# Fitting a minibinder to the helices of a Shewanella protein

The target is a Shewanella protein annotated as a lambda phage pyridoxal phosphate dependent enzyme, possibly just one domain of it.

Target sequence: MNKILMSVTNPNGFKLELLLKQLQEEVAEKTARVAHDKSELAEKVKSNNLQIIKLLSEAEALQVESFKLMAAKAPDTGPLGYPRIGK

The site runs along the target's helices, roughly Leu16 to Lys73, and takes in a short strand near its N-terminus. The 93-residue binder has two helices and a tail rich in phenylalanines and acidic residues.

Starting binder: DDDDEREFRRLFERMRELISRILAMIDKILTAMDDSDGDSDSQREFRRFFRRLRAILEEMQEALDQGPDGGAEAFAFAFDFDFEFEEEEEDDD

In silico complex, binder last:
């Protein structure tokens, strides 16, 4: 199993908020590569990509809010630390 | 503590909704690319990228679908948890 998210069994994975931010940057980069393509397909893809970036940004903001709540309970101890919620 | 878990549950569900909407948009993109007869290098690169993006988001969705009540799964946000459940992903026929 090739997990992308950081966990006990995938400590080199991405923190969720960093992955969301990186995905925004990658979608934006791909969109910029086709900025000059005026074909009907390219315009549909660019429009959808902008919406995807917006949704990813909203998800990142939610994760930041969740992080603030968790920080009020205990510091982040990483993938090998103890859960701060749900137990 | 119940207030904190209630708020996390709301944020968790909002995240699930956003990931689901992103997946739906990626499927629309991939469908539009499959309907196009174009197969330029750029279109092949985009298709590969969106398939990879979909796989990443499906992993996020899978983790989120286990819910904030699932203990380890609820904490993909903090990465303090073992939530893979790879034993539950056994390929039973």
């Amino acid at each position: 199993m090739n997990k992308i998210l950081m966990s006990v069994t995938n400590p080199n994975g991405f923190k969720l908020e960093l992955l969301l931010k990186q995905l925004q940057e990658e979608v934006a980069e791909k969109t910029a590569r086709v900025a000059h393509d005026k074909s009907e397909l390219a315009e549909k893809v660019k429009s959808n990509n902008l919406q995807i970036i917006k949704l990813l940004s909203e998800a990142e903001a939610l994760q930041v809010e969740s992080f603030k709540l968790m920080a009020a309970k205990a510091p982040d101890t990483g993938p090998l630390g103890y859960p701060r919620i749900g137990k | 503590d119940d207030d904190d878990e209630r708020e996390f549950r709301r944020l968790f569900e909002r995240m699930r909704e956003l990931i689901s909407r992103i997946l739906a948009m990626i499927d629309k993109i991939l469908t539009a690319m499959d309907d196009s007869d174009g197969d330029s290098d750029s279109q092949r690169e985009f298709r590969r990228f969106f398939r990879r993006l979909r796989a990443i988001l499906e992993e996020m969705q899978e983790a989120l679908d286990q819910g904030p009540d699932g203990g380890a799964e609820a904490f993909a946000f903090a990465f303090d948890f073992d939530f893979e459940f790879e034993e539950e992903e056994e390929d039973d026929d």

All structures and binding outcomes here are computed, and none has been tested experimentally. Each mutant is compared with the reference, the best design so far. Mutations are always in the binder, and the residues they touch are the target's.

## Helix 1 and the target's Ala59 to Met70

F8L+L11M changes Phe8, which rests on target Ser66, Leu69, Met70 and Ile85, and Leu11, which meets Glu65 and Ser66. Affinity probably rises, and this mutant becomes the reference. Both new residues keep those partners while the binder shifts, so these flexible, greasy side chains may simply fit better.

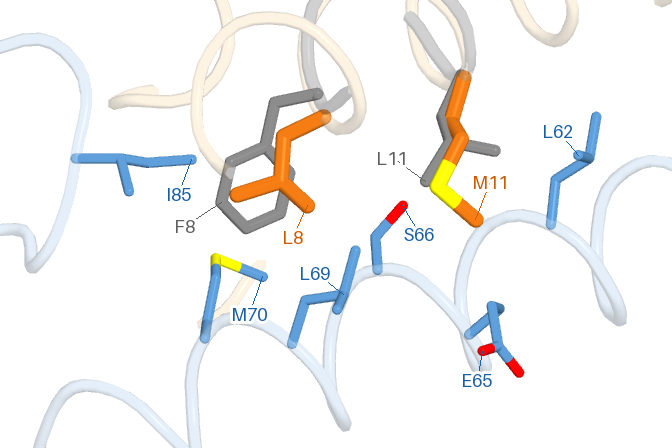
F8L+L11M near target Glu65, Ser66, Leu69 and Met70, with old side chains gray, new ones orange and target residues blue. Only one of the repeated predictions is pictured each time, with dashes for its possible hydrogen bonds; the text goes by what most predictions agree on, which may be fewer bonds.

L18A+E88F alters Leu18, lying against target Glu58 and Ala59, and Glu88, which has no stable partner. The binding outlook is strongly negative. Ala18 only grazes the target, Phe88 reaches Lys30, and the binder's Phe50 loses Val45 and Asn49. Either mutation could be behind the shifted fit.

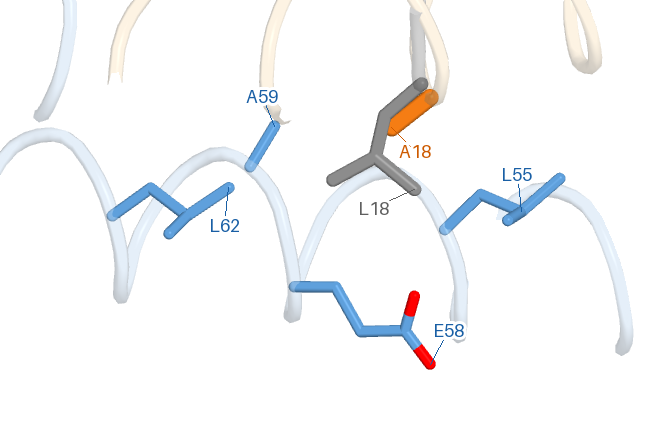
L18A beside target Leu55, Glu58, Ala59 and Leu62.

M15A+I29V+A55F replaces Met15, nestled among target Leu16, Ala59, Leu62 and Gln63; Ile29, touching Asn48; and Ala55, with no lasting contact. This one is dropped, predicted to bind far worse. No reliable complex emerges. Losing Met15's hydrophobic bulk is a plausible cause, though it is not tested alone.

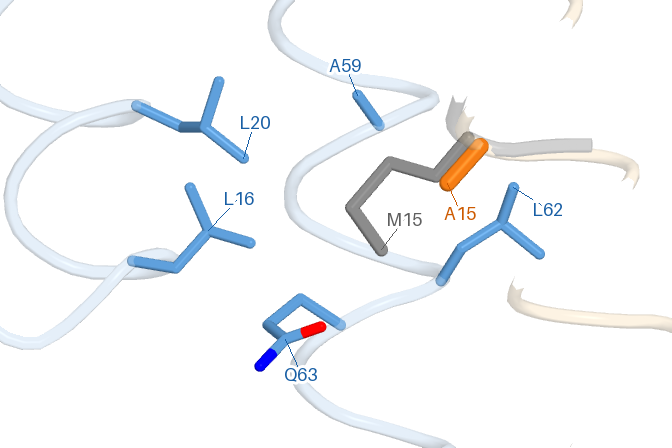
M15A among target Leu16, Ala59, Leu62 and Gln63.

## Around the target's Asn49 and Ile52

M25L+F50Y+A78E changes Met25, against target Asn48, Gln51 and Ile52; Phe50, against Val45 and Asn49; and the unpartnered Ala78. Predicted affinity climbs, making this the new reference. Leu25 holds Gln51 and Ile52, Tyr50 hydrogen-bonds to Asn49, and Glu78 stays free. Giving that target amide a polar partner may help, but the credit is shared.

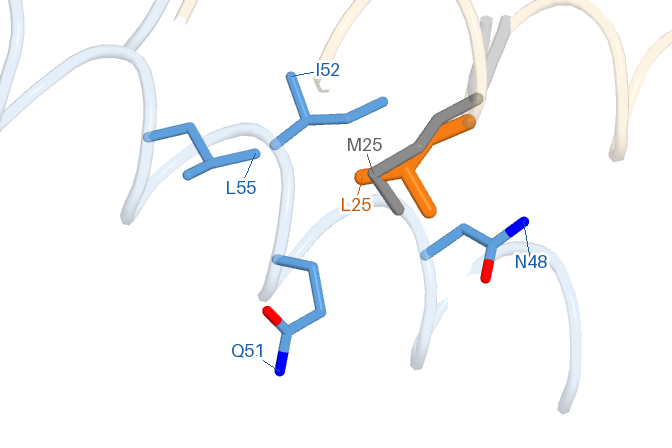
M25L beside target Asn48, Gln51, Ile52 and Leu55.

I22R+I56M swaps Ile22, seated on target Ile52, Leu55 and Leu56, and Ile56, which leans on Leu23. The outlook for binding is very poor, and the reference stands. The model cannot place this binder with confidence. Burying arginine's charge among hydrophobic side chains is likely costly, although Met56 may contribute.

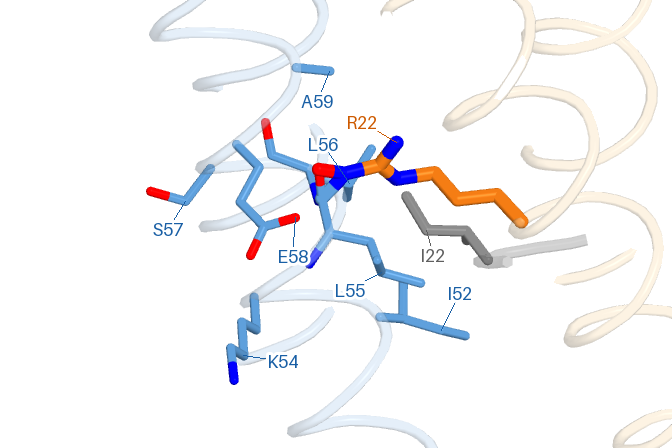
I22R facing target Ile52, Leu55 and Leu56.

## The tail and the flanks of the helices

F77Y+F79L changes Phe77, which brushes target Lys3, and Phe79, which lies on Ile4. The prediction is no gain, no loss. Tyr77 skims Arg84 and Leu79 lets go, while the binder's Phe75 finds Leu16. The tail seems able to trade one resting place for another.

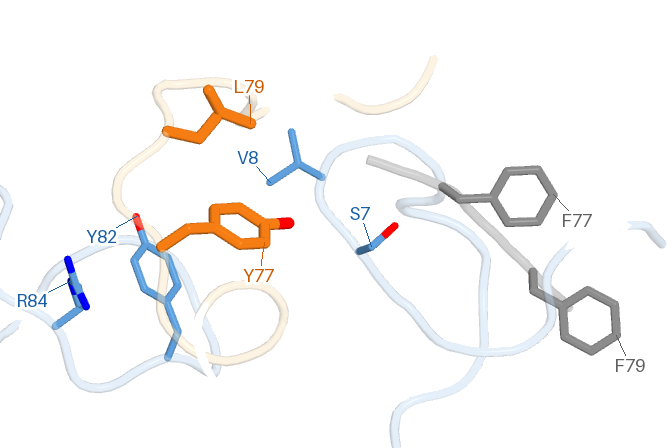
F77Y+F79L near target Ser7, Val8, Tyr82 and Arg84, with the old binder laid onto the new pose.

I22T+F46M takes Ile22 from target Ile52, Leu55 and Leu56, and Phe46 from Lys30, Val34 and Val45. Affinity probably stays level. Thr22 keeps only Ile52, and Met46 keeps Lys30 and Val45. Apparently neither position needs its full bulk, and a small polar group is tolerated at 22.

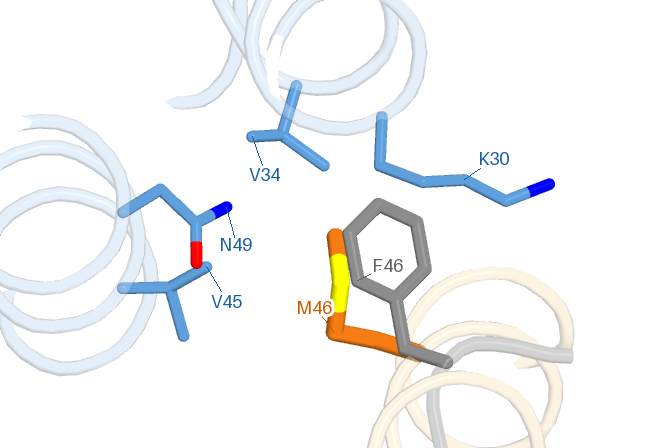
F46M beside target Lys30, Val34, Val45 and Asn49.

A32R+F77Q changes two residues in faint contact, Ala32 with target Leu41 and Phe77 with Lys3. The binding outlook is likely neutral. Arg32 reaches Leu41 and Lys44, but repulsion from that lysine may offset the added packing. Gln77 finds no partner.

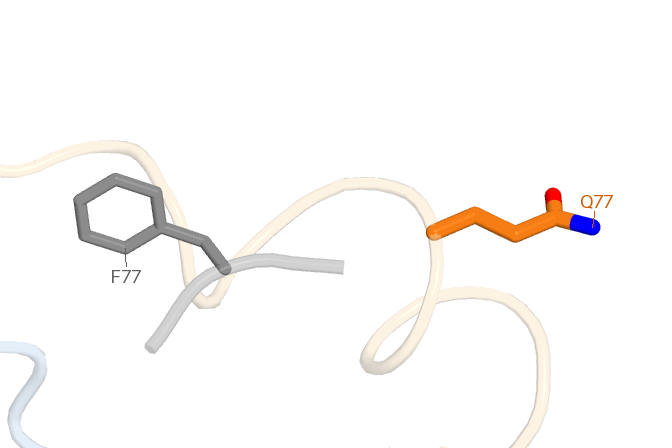
F77Q with the old binder laid onto the new pose and no target residue close enough to draw.

L18M+F81V replaces Leu18, on target Glu58 and Ala59, and Phe81, on Gln22. The mutant is expected to bind about as well as the reference. Met18 adds Leu62, and Val81 moves to Asn12 and Phe14, without evident benefit.

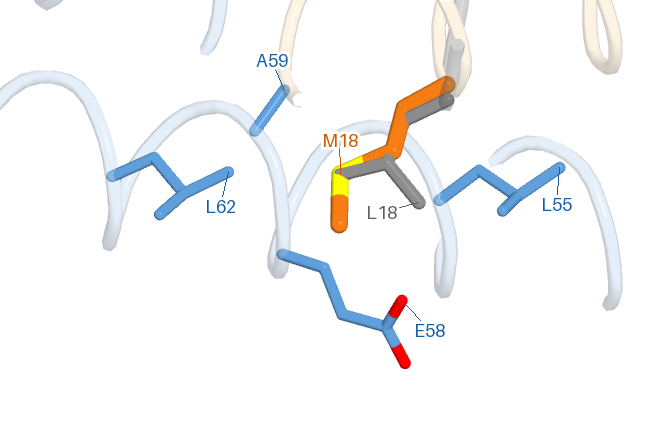
L18M beside target Leu55, Glu58, Ala59 and Leu62.

## Helix 1 and the target's Lys44 to Leu56

I22A+I29N+E86R+D92N changes Ile22, on target Ile52, Leu55 and Leu56; Ile29, now on Lys44 and Val45; and the unpartnered Glu86 and Asp92. Affinity probably exceeds that of the reference, and all four mutations carry forward. Asn29 hydrogen-bonds to target Asn48 and Asn49. Ala22 retains only Leu55, the binder's Leu57 gains Leu56, Arg86 grazes Glu29, and Asn92 stays free. Amides pairing with amides is an appealing explanation, but no mutation is isolated.

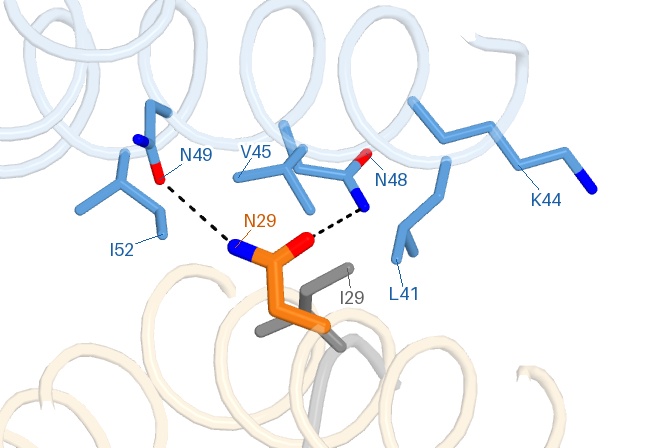
I29N among target Lys44, Val45, Asn48 and Asn49.

A22V+F77L+E78D+E84Q alters Ala22, on target Leu55; Phe77, now paired backbone to backbone with Ile4; Glu78, on Met1; and the unattached Glu84. Binding looks likely to be unchanged. Val22 recovers Ile52 and Leu56, but the binder's Leu57 loses Leu56, perhaps an even trade. Leu77 moves to Leu5 and Met6, Asp78 makes only glancing contact, and Gln84 remains free.

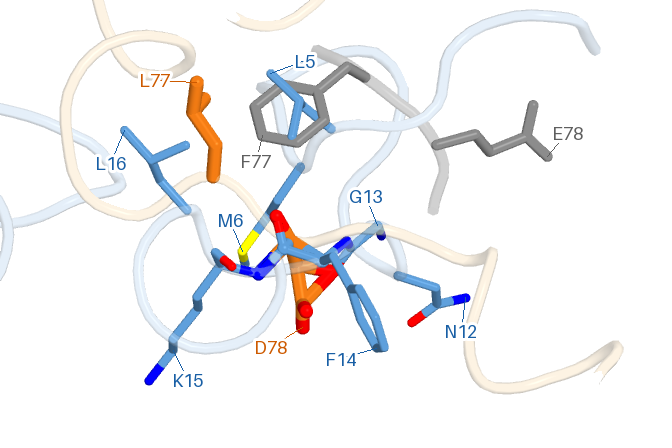
F77L+E78D near target Leu5, Met6 and Phe14, with the old binder laid onto the new pose.

L18A+N29L+M33L changes Leu18, on target Glu58 and Ala59; Asn29, bonded to Asn48 and Asn49; and Met33, brushing Leu41 and Val45. No gain or loss is predicted. Ala18 nearly disengages, Leu29 lies against Lys44, Val45 and Asn48, and Leu33 settles on Leu41. Packing may substitute for the hydrogen bonds. L18A is evidently not always damaging, which suggests the earlier loss involved E88F or that older reference.

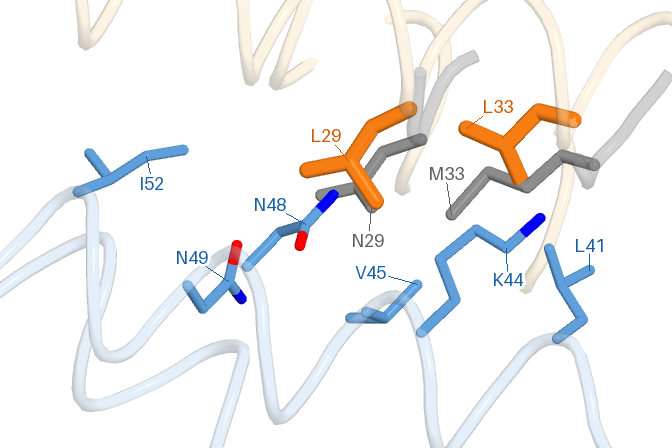
N29L+M33L beside target Leu41, Val45, Asn48 and Asn49.

## Helix 2, the tail and their neighbors

E7R+L18A+M60I+F75G replaces Glu7, on target Leu69; Leu18, on Glu58 and Ala59; Met60, on Leu16, Leu19 and Leu20; and Phe75, on Leu5 and Met6. Affinity probably holds steady. Arg7 forms a salt bridge with Glu65, Ala18 meets Leu55, Ile60 loses Leu20, and Gly75 detaches. The gains and losses may cancel, or may all be minor.

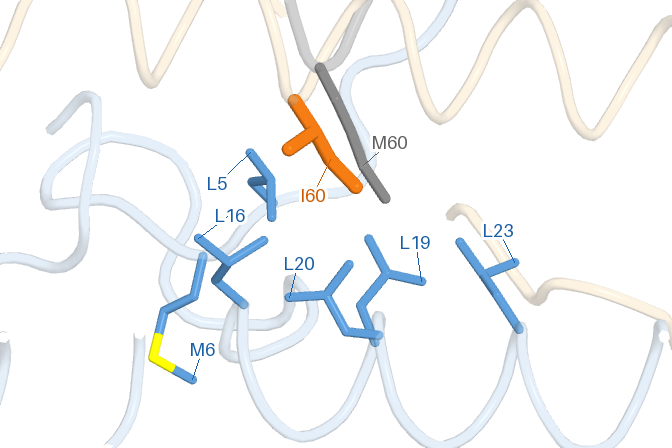
M60I beside target Leu16, Leu19 and Leu20.

K28N+A76S+E78I changes Lys28, grazing target Asn48; Ala76, grazing Lys3 and Leu5; and Glu78, on Met1. The predicted effect on binding is neutral. Asn28 stays peripheral, Ser76 makes backbone hydrogen bonds with Met6 and Gln63, and Ile78 reaches Met70, Pro83 and Arg84. The contacts do not explain why this brings no improvement.

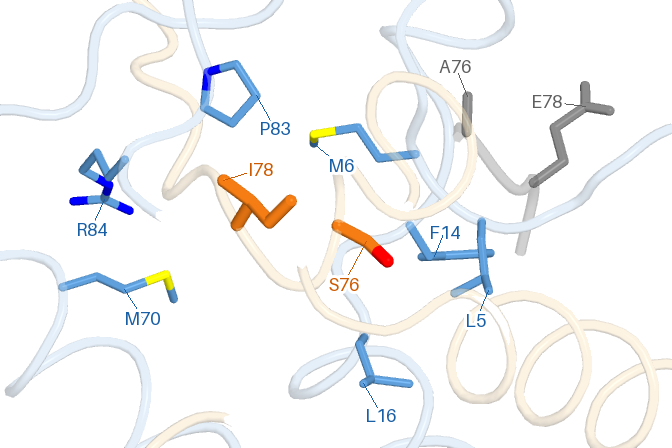
A76S+E78I near target Met6, Met70, Pro83 and Arg84, with the old binder laid onto the new pose.

L18A+M60I again removes Leu18 from target Glu58 and Ala59, and Met60 from Leu16, Leu19 and Leu20. Modelled binding is much the same. Ala18 touches Leu55, and Ile60 covers Leu5, Leu16 and Leu19. This pair evidently needs no rescue from Arg7's salt bridge.

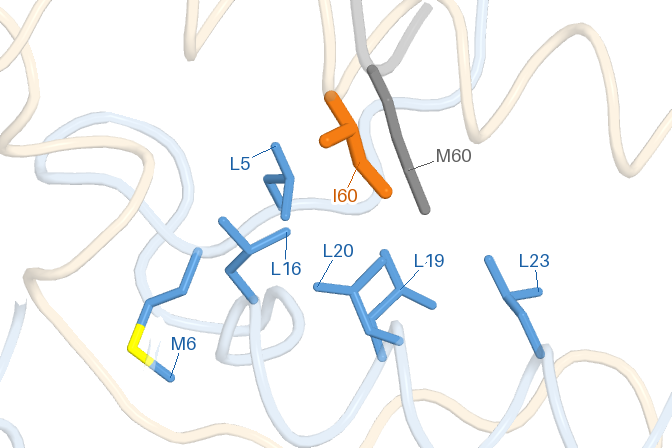
M60I among target Leu5, Leu16, Leu19 and Leu20.

F12L+N29E+E45R+F77Y changes Phe12, brushing target Ser66; Asn29, bonded to Asn48 and Asn49; Glu45, salt-bridged to Arg33; and Phe77, paired with Ile4. Affinity probably sinks far below the reference. Leu12 loses contact, Glu29 bonds only to Asn48, and Tyr77 moves to Met6, Gly78 and Pro79. Arg45 now sits near the target's Arg33, and turning attraction into repulsion is the leading suspect, though not a proven one.

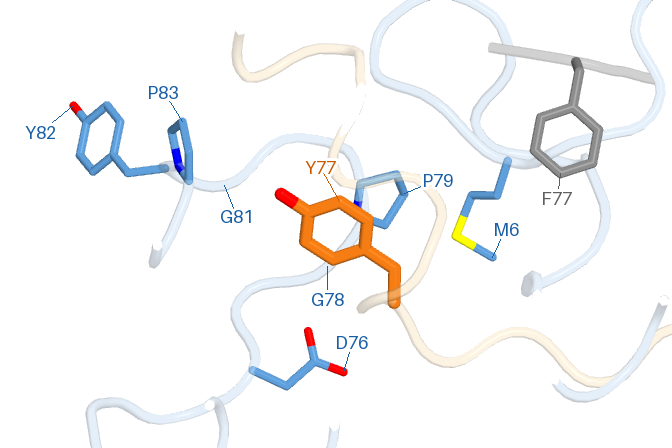
F77Y near target Met6, Gly78 and Pro79, with the old binder laid onto the new pose.

E73A+F81V alters the unpartnered Glu73 and Phe81, now on target Leu19 and Gln22. The binding outlook is likely neutral. Ala73 skims Met70 and Val81 moves to Phe14, again suggesting an adaptable tail.

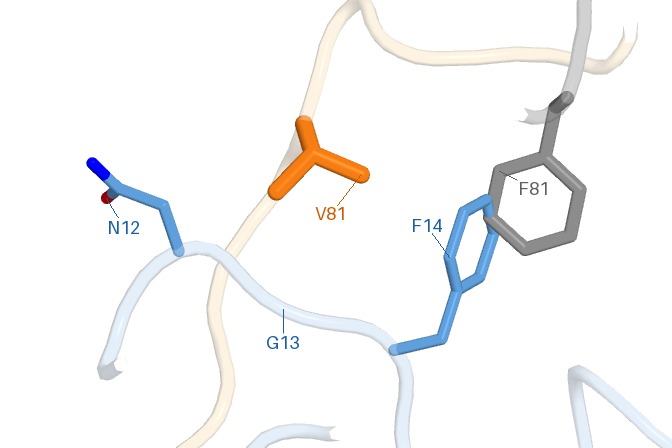
F81V near target Asn12, Gly13 and Phe14, with the old binder laid onto the new pose.

## What this target wants

The best design combines F8L+L11M, M25L+F50Y+A78E and I22A+I29N+E86R+D92N. It has a confidently modelled interface and is predicted to bind far better than the start.

Final binder: DDDDERELRRMFERMRELISRALALIDKNLTAMDDSDGDSDSQREFRRFYRRLRAILEEMQEALDQGPDGGAEAFAFEFDFDFEFREEEEDND

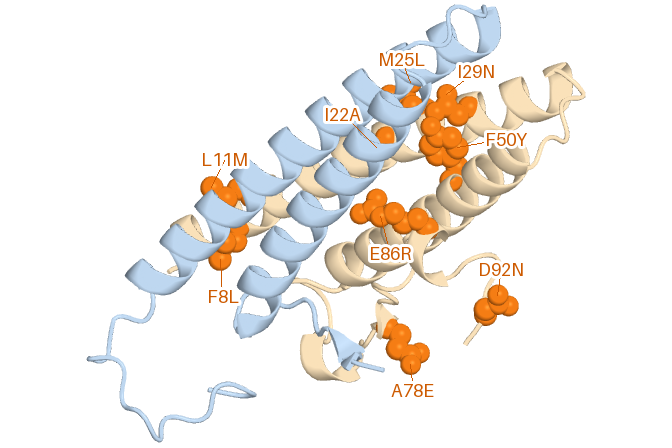
The final complex, with the target pale blue, the binder pale orange and side chains that differ from the start as orange spheres.

The predictions favor a hydrophobic stripe on binder helix 1, with Leu8, Met11, Met15 and Leu25 following the target from Met70 back to Asn48. On helix 2, binder Phe46 and Phe49 cover the stretch around target Lys30, while Leu53, Ile56, Leu57 and Met60 meet target leucines. Several of these are never mutated, so their role rests on contacts alone.

Polar groups belong where they have partners: binder Tyr50 and Asn29 at the target's Asn48 and Asn49, and Glu45 opposite Arg33. Position 29 can also take leucine, and position 22 accepts small or medium uncharged side chains. Position 18 and much of the tail are forgiving, and extra tail contacts do not reliably help.

The predictions argue for avoiding arginine at 22 or 45, alanine at 15 and possibly phenylalanine at 88, bearing in mind that each appears only alongside other mutations.